Designing an antibody Fv against an RNase III domain-containing protein from Heimdallarchaeum

Target sequence: MDNSFLNKKKLNEIINNKQLAKFGDSVVNFVYSYALFKAYNILVGIKVSDYCLSEACKGSPLRDYVGTRKKKGELGDAVEAFIGYIVIQNESKLLEIVSNMVQFFKLTKIALKQPEEAICIKAFSFLIDKLFNEL

Starting heavy (HC) and light (LC) chains, each numbered sequentially: VH: EVQLVQSGAEVKKPGASVKVSCKASGFTITSYGIHWVRQRPGQGLEWIGWIKPFADVEMFDPKFQGKARITVDASISTAYLELSRLRSDDTAVYYCSRTLLDYWGQGTLVTVSS VL: AVVMTQTPLSLPVTLGQPASISCKSSQSSVEEGVKIKVNWFQQRPGQSPKRLIYLTSKRSSGVPDRFSGSGSGTDFTLKISRVEAEDLGVYYCWQDLGFIYTFGQGTKLEIK

Predicted structure:
Amino acid sequence: MDNSFLNKKKLNEIINNKQLAKFGDSVVNFVYSYALFKAYNILVGIKVSDYCLSEACKGSPLRDYVGTRKKKGELGDAVEAFIGYIVIQNESKLLEIVSNMVQFFKLTKIALKQPEEAICIKAFSFLIDKLFNEL
Amino acid sequence: EVQLVQSGAEVKKPGASVKVSCKASGFTITSYGIHWVRQRPGQGLEWIGWIKPFADVEMFDPKFQGKARITVDASISTAYLELSRLRSDDTAVYYCSRTLLDYWGQGTLVTVSS
Amino acid sequence: AVVMTQTPLSLPVTLGQPASISCKSSQSSVEEGVKIKVNWFQQRPGQSPKRLIYLTSKRSSGVPDRFSGSGSGTDFTLKISRVEAEDLGVYYCWQDLGFIYTFGQGTKLEIK
Repeated sequence: MDNSFLNKKKLNEIINNKQLAKFGDSVVNFVYSYALFKAYNILVGIKVSDYCLSEACKGSPLRDYVGTRKKKGELGDAVEAFIGYIVIQNESKLLEIVSNMVQFFKLTKIALKQPEEAICIKAFSFLIDKLFNEL
Repeated sequence: EVQLVQSGAEVKKPGASVKVSCKASGFTITSYGIHWVRQRPGQGLEWIGWIKPFADVEMFDPKFQGKARITVDASISTAYLELSRLRSDDTAVYYCSRTLLDYWGQGTLVTVSS
Repeated sequence: AVVMTQTPLSLPVTLGQPASISCKSSQSSVEEGVKIKVNWFQQRPGQSPKRLIYLTSKRSSGVPDRFSGSGSGTDFTLKISRVEAEDLGVYYCWQDLGFIYTFGQGTKLEIK
């Protein structure tokens, strides 16, 4: 049903929406922070970097919908807008996204010794794959 | 048009290695990643593993861990499956498919015999 | 690891009649709040697999509406409302947990 709604042009318009990106910024920070707590009992407030989100976008199908010649900040914004849009369309997805990220942490055996940026990039790349496949 | 085109049939002796290629067109290979699946003669499909190269994530079924390696050369839009220490029961058709599993390569027969 | 068990392994059918294939997972979830989703594949003789159903119940593009998927928890079903000659072949379920994947053993759909 909603997949007939998200053609390439429509998805491009959504992920280039700056207001959705600003909302999505809060969503991604919450999801990542809460998933760390649930998976590892690490209680922190994380500001997910533009670099993390940009790299995750490049390694995901979402990259093909952003357009060419986009800068790091614009790729990160696209991820935020995408995730923000999905949560707005279905608020139950917020906690489902947290659970998916916890699954990623547990199944990939991410050790606390890996650089934090590498963990972040992998987690969001996985999440984008899951959400894109559900369109 | 999305396509995955695999390299031709291989004949190998036990103990050797093989490297099968899967050339992608119509999509960005590093954005989707690639699954590898095998089918032994007269048997069902077996998942080998998967790679998402930009995120440096690869996962394997436990029975292929340490035996299979998946790599991607993004410059030529090609994924590879390498199997080491081949045995006769590694004789199979090997398929690649992109992450969504919506498009599959044509398969590559690898025959392992002495 | 999650094991996907298909029943039956061989399904003799009469053309024009319905067919139903079952797929059962050994676990309902590997992580709290994550549900197993199932894909269904068709493999005709001598061909590569073709995806029919994804996310348990969504038909892939170009798949006839006589194919439907359903299920939840550990139990999943592929139904063909009216079997046609072109439907003969082997059907596989496939669990989708994001990073770890498993095929069922396959169900051969053949003329009675």

All structures and effects on binding described here are computed, not measured.

Round 1. Here's what HC K52→Y does to this binder: it greatly raises predicted affinity. This CDR-H2 lysine forms a salt bridge with target D129. Tyrosine gives that up, but still hydrogen-bonds to target G59 and S125, lies against D129 and adds contact with F126. An aromatic ring with a polar tip seems to suit this spot better than a charge. The mutant becomes the parent sequence.

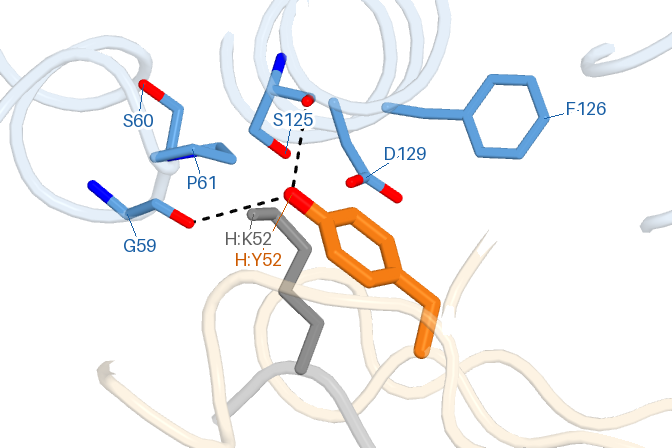
HC K52→Y near target G59, S125, F126 and D129, with the old side chain gray, the new one orange and target residues blue. Each close-up shows one of several predicted models, with close polar atoms joined by dashes; the text follows the consensus of the predictions, so the two can differ.

Round 2. Binding is evaluated for HC W50→F, which is predicted to hurt it. The CDR-H2 tryptophan rests against target F126, whereas phenylalanine makes no lasting contact. The smaller ring probably cannot span the gap, and tryptophan stays.

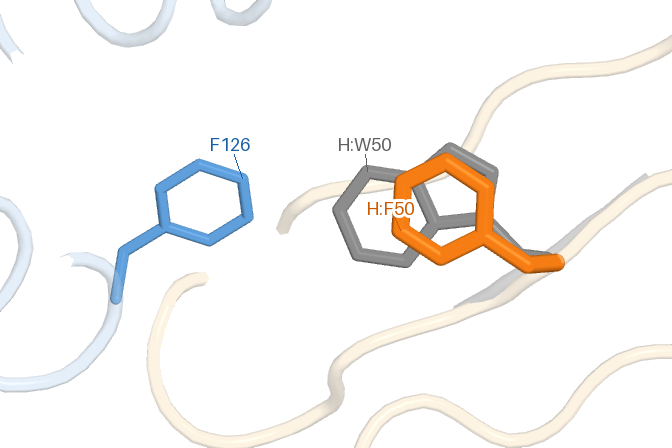
HC W50→F beside target F126.

Round 3. Relative to the parent sequence, HC T99→H with LC V30→K weakens the modelled association. In CDR-H3, threonine hydrogen-bonds to target D129 and sits against N133; histidine only grazes them, perhaps because its ring fits poorly. In CDR-L1, valine's faint contact with target Q103 disappears with lysine. Either mutation could be responsible, and neither is kept.

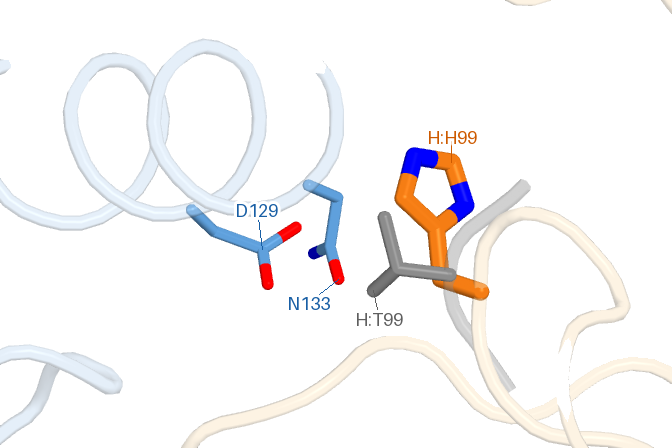
HC T99→H near target D129 and N133.

Round 4. Here's what HC S31→E with LC E32→D does: it lowers predicted affinity. In CDR-H1, glutamate loses serine's hydrogen bond to the target G59 backbone and brings a negative charge close to target D64. In CDR-L1, aspartate trades a backbone hydrogen bond to target S99 for a salt bridge with K38. Repulsion from D64 is plausible, but the two effects cannot be separated. Both mutations are dropped.

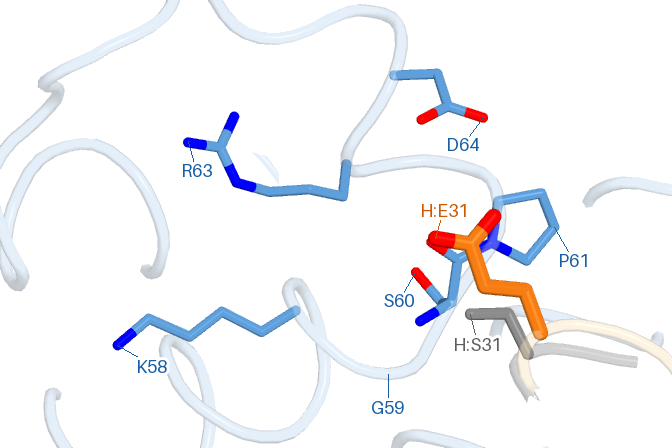
HC S31→E near target G59, S60, P61 and D64.

Round 5. Binding is evaluated for HC S31→K, which is predicted neither to help nor to hurt. Lysine forms a salt bridge with target D64, but the hydrogen bond to G59 goes, as does the bridge between LC E31 and target K106. Gains and losses may cancel, and serine stays.

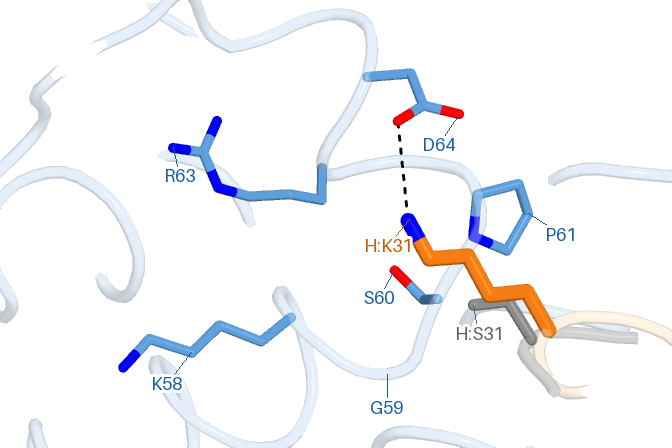
HC S31→K near target G59, S60, P61 and D64.

Round 6. Relative to the parent sequence, HC S31→L weakens the computed association. Leucine lies against target G59 and S60 but loses serine's hydrogen bond and its contact with P61. With no polar group, it apparently offers nothing in exchange, and it is discarded.

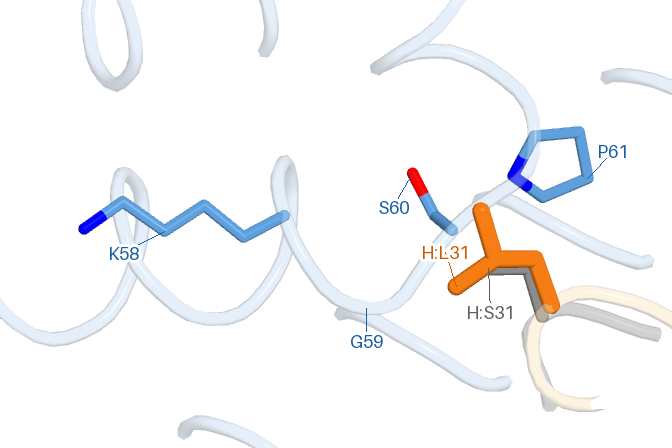
HC S31→L near target G59, S60 and P61.

Round 7. Here's what HC T99→S does: it raises predicted affinity. Removing a methyl group from this CDR-H3 residue preserves contact with target N133 but loses the hydrogen bond to D129, while LC V34 parts from target S99. The contacts do not explain the gain, though a smaller side chain may fit more easily. The mutation joins the parent sequence.

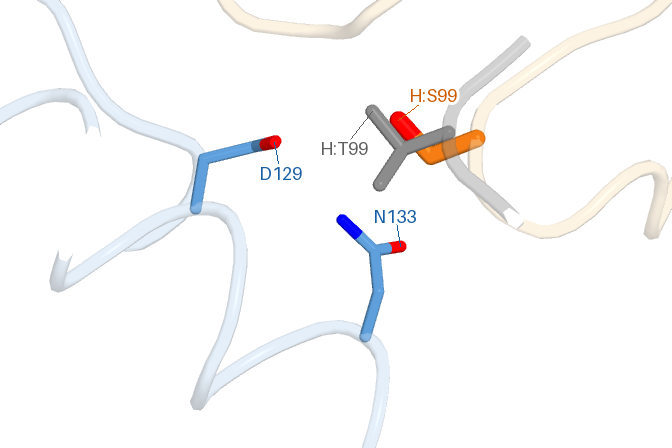
HC T99→S near target D129 and N133.

Round 8. Binding is evaluated for HC S31→R, which leaves it about the same in the prediction. Arginine replaces the hydrogen bond to the target G59 backbone with one to the K58 backbone, reaches R63 and forms a salt bridge with D64. Elsewhere, HC M59 meets target L107, but HC D56 loses its bridge to target K122. The new contacts bring no net benefit, so the parent sequence stands.

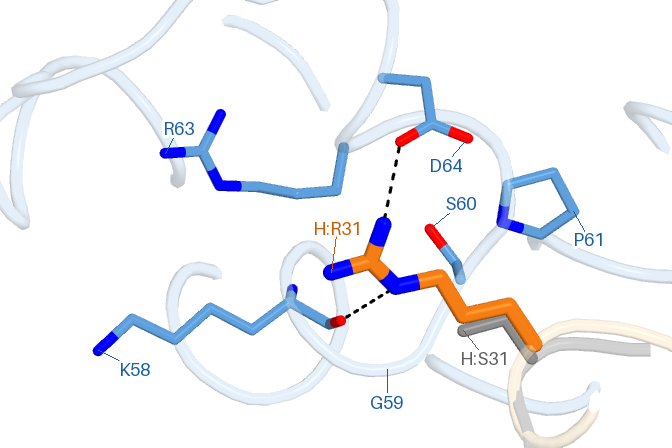
HC S31→R near target K58, G59, R63 and D64.

Round 9. Relative to the parent sequence, HC F54→Y does not appreciably alter the modelled association. Both rings lie against target G59 and S125 from CDR-H2. Tyrosine adds a hydrogen bond to the target E55 backbone but loses contact with I121, which looks like an even trade. Phenylalanine is retained.

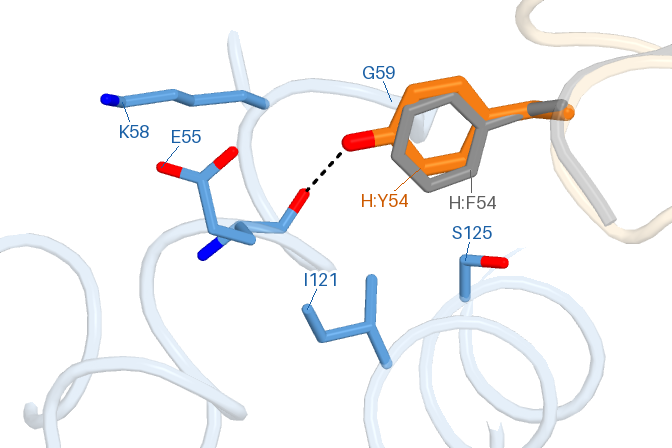
HC F54→Y near target E55, G59, I121 and S125.

Round 10. Here's what HC D56→F does: it sharply lowers predicted affinity. The CDR-H2 aspartate forms a salt bridge with target K122; with phenylalanine, the model finds no reliable binding arrangement. That bridge vanished without a net penalty in round 8, so the bulky hydrophobic ring may also disturb the loop. Aspartate stays.

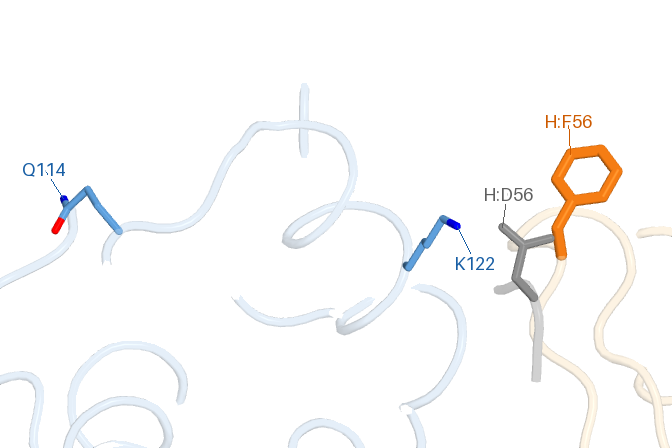
HC D56→F near target Q114 and K122.

Round 11. Binding is evaluated for HC T28→K, which is expected to make little difference. The CDR-H1 threonine only brushes target R63 and D64, and lysine only brushes K58. The position seems too peripheral to contribute much, and the mutation is not adopted.

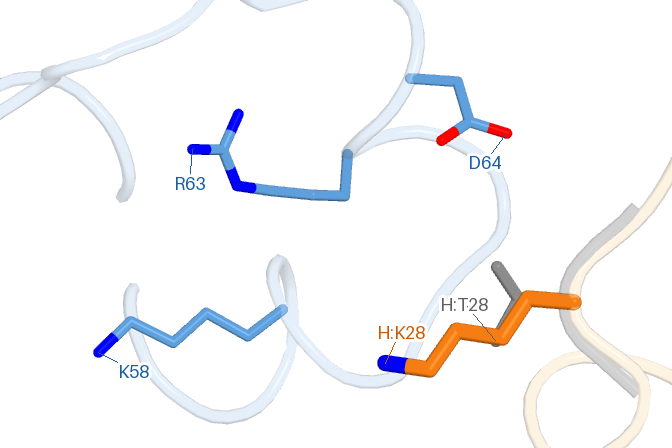
HC T28→K near target K58, R63 and D64.

Round 12. Relative to the parent sequence, HC Y32→F with LC E31→W weakens the predicted association. In CDR-H1, phenylalanine keeps tyrosine's contacts with target P61 and N133 but loses F132. In CDR-L1, tryptophan gives up glutamate's contact with target Q103 and its salt bridge with K106, and hardly reaches target S99. Either loss could matter, and both mutations are set aside.

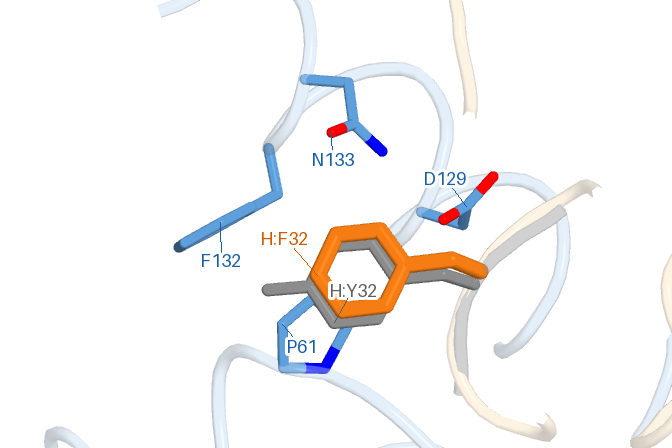
HC Y32→F near target P61, F132 and N133.

Round 13. Here's what HC S31→R with LC L55→I does: it raises predicted affinity. Arginine again engages the target K58 backbone and D64. In CDR-L2, isoleucine rests against target E134 as leucine did, and LC K37 gains a salt bridge with E134. Arginine alone was neutral on this same parent sequence, so the gain presumably comes from isoleucine or from the combination. Both are carried forward.

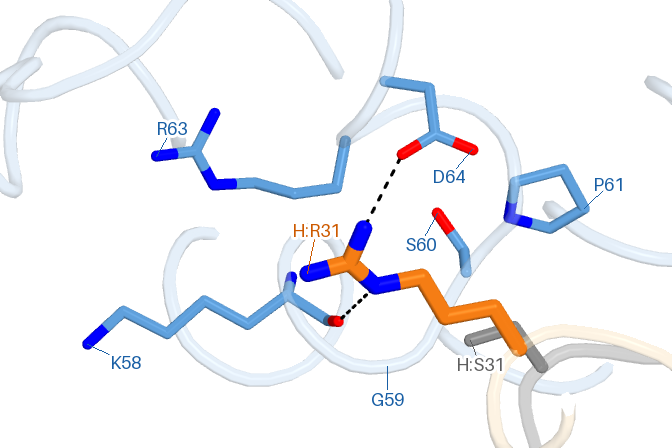
HC S31→R near target K58, G59, R63 and D64.

Round 14. Binding is evaluated for LC F99→Y, which is predicted to help. This CDR-L3 ring keeps its contacts with target Q103 and L107 but leaves F104 and F126, and LC D96 loses a salt bridge with target K130. Meanwhile, HC W50 and V57 close onto target L107, and HC S99 hydrogen-bonds to target N133. The added hydroxyl has no evident partner, so the benefit may come from this repacking. Tyrosine enters the parent sequence.

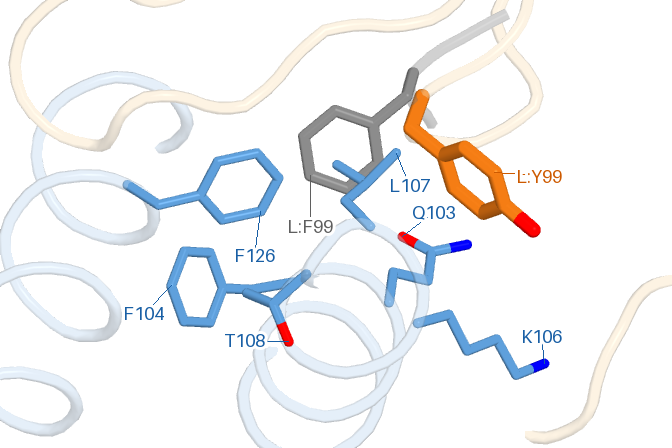
LC F99→Y near target Q103, F104, L107 and F126.

Round 15. Relative to the parent sequence, HC R31→E greatly weakens the computed association. The hydrogen bond to the target K58 backbone goes, and the salt bridge with D64 gives way to two neighboring negative charges. The binder shifts, and light-chain contacts with target K130 and L135 are lost. This single mutation supports the repulsion suspected in round 4, and arginine stays.

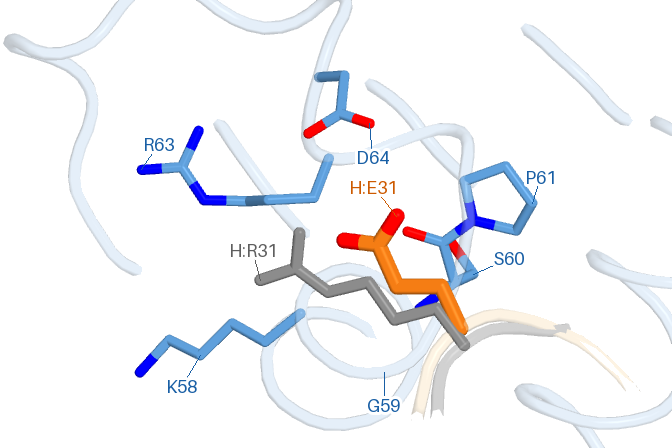
HC R31→E near target K58, S60, P61 and D64.

Round 16. Here's what LC Y54→F does: it keeps predicted affinity essentially unchanged. This framework residue lies against target E134 and L135 with either ring, and only the hydrogen bond to the L135 backbone is lost. The ring probably matters more than its hydroxyl. The parent sequence keeps tyrosine.

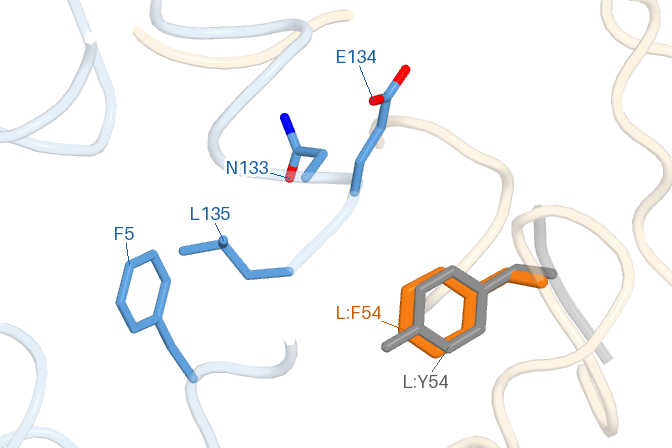
LC Y54→F near target E134 and L135.

Round 17. Binding is evaluated for HC Y32→W with HC F54→I, a pair predicted to hurt it severely. Tryptophan keeps the contact with target P61 and adds F132. Isoleucine only skims target K122 and S125, where phenylalanine covered G59, I121 and S125. Nearby, HC Y52 loses a hydrogen bond to target S125, and HC W50 and V57 lose hydrophobic contacts. Removing the flat ring may loosen CDR-H2, but tryptophan could share the blame. Neither is kept.

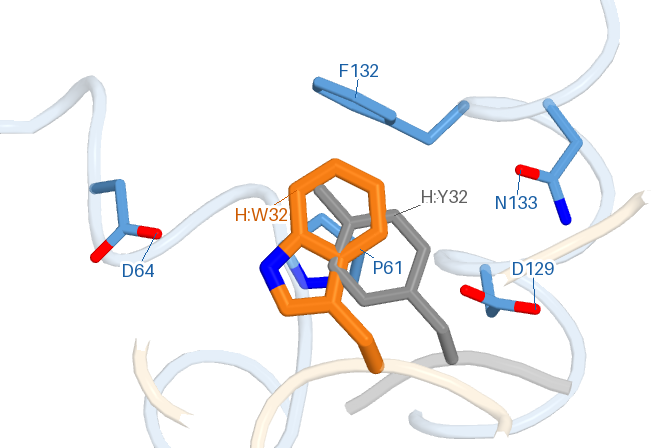
HC Y32→W near target P61 and F132.

The best design overall comes from round 14 and carries HC S31→R, K52→Y and T99→S with LC L55→I and F99→Y. It is predicted to bind far better than the starting antibody, with a confidently modelled interface.

Final sequence: VH: EVQLVQSGAEVKKPGASVKVSCKASGFTITRYGIHWVRQRPGQGLEWIGWIYPFADVEMFDPKFQGKARITVDASISTAYLELSRLRSDDTAVYYCSRSLLDYWGQGTLVTVSS VL: AVVMTQTPLSLPVTLGQPASISCKSSQSSVEEGVKIKVNWFQQRPGQSPKRLIYITSKRSSGVPDRFSGSGSGTDFTLKISRVEAEDLGVYYCWQDLGYIYTFGQGTKLEIK

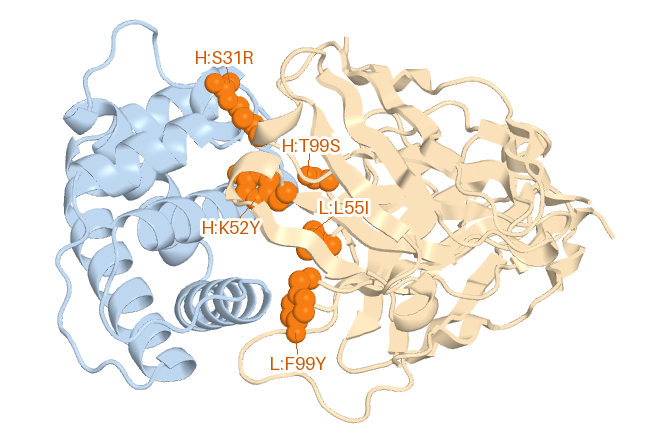
The whole final complex, with the target pale blue, the binder pale orange and side chains that differ from the start as orange spheres.

Against this target, the predictions favor an aromatic CDR-H2: tyrosine at HC 52 to hydrogen-bond with target G59 and S125, tryptophan at HC 50 to reach target L107 and F126, and phenylalanine or tyrosine at HC 54. They favor small, polar serine at HC 99 beside target N133, and tyrosine at LC 99 against target Q103 and L107. Near target E134 and L135, either tyrosine or phenylalanine serves at LC 54, and isoleucine at LC 55 is favored in company with HC R31. At HC 31, near target D64, serine, lysine and arginine fare about equally as single choices.

The predictions disfavor glutamate or leucine at HC 31, a smaller ring at HC 50, and phenylalanine in place of HC D56. Replacing HC Y32 or LC E31, or putting isoleucine at HC 54 or histidine at HC 99, also looks risky, although each was tried only as part of a pair. An added salt bridge or hydrogen bond does not by itself ensure better predicted binding; the fit of the surrounding residues appears to count as much.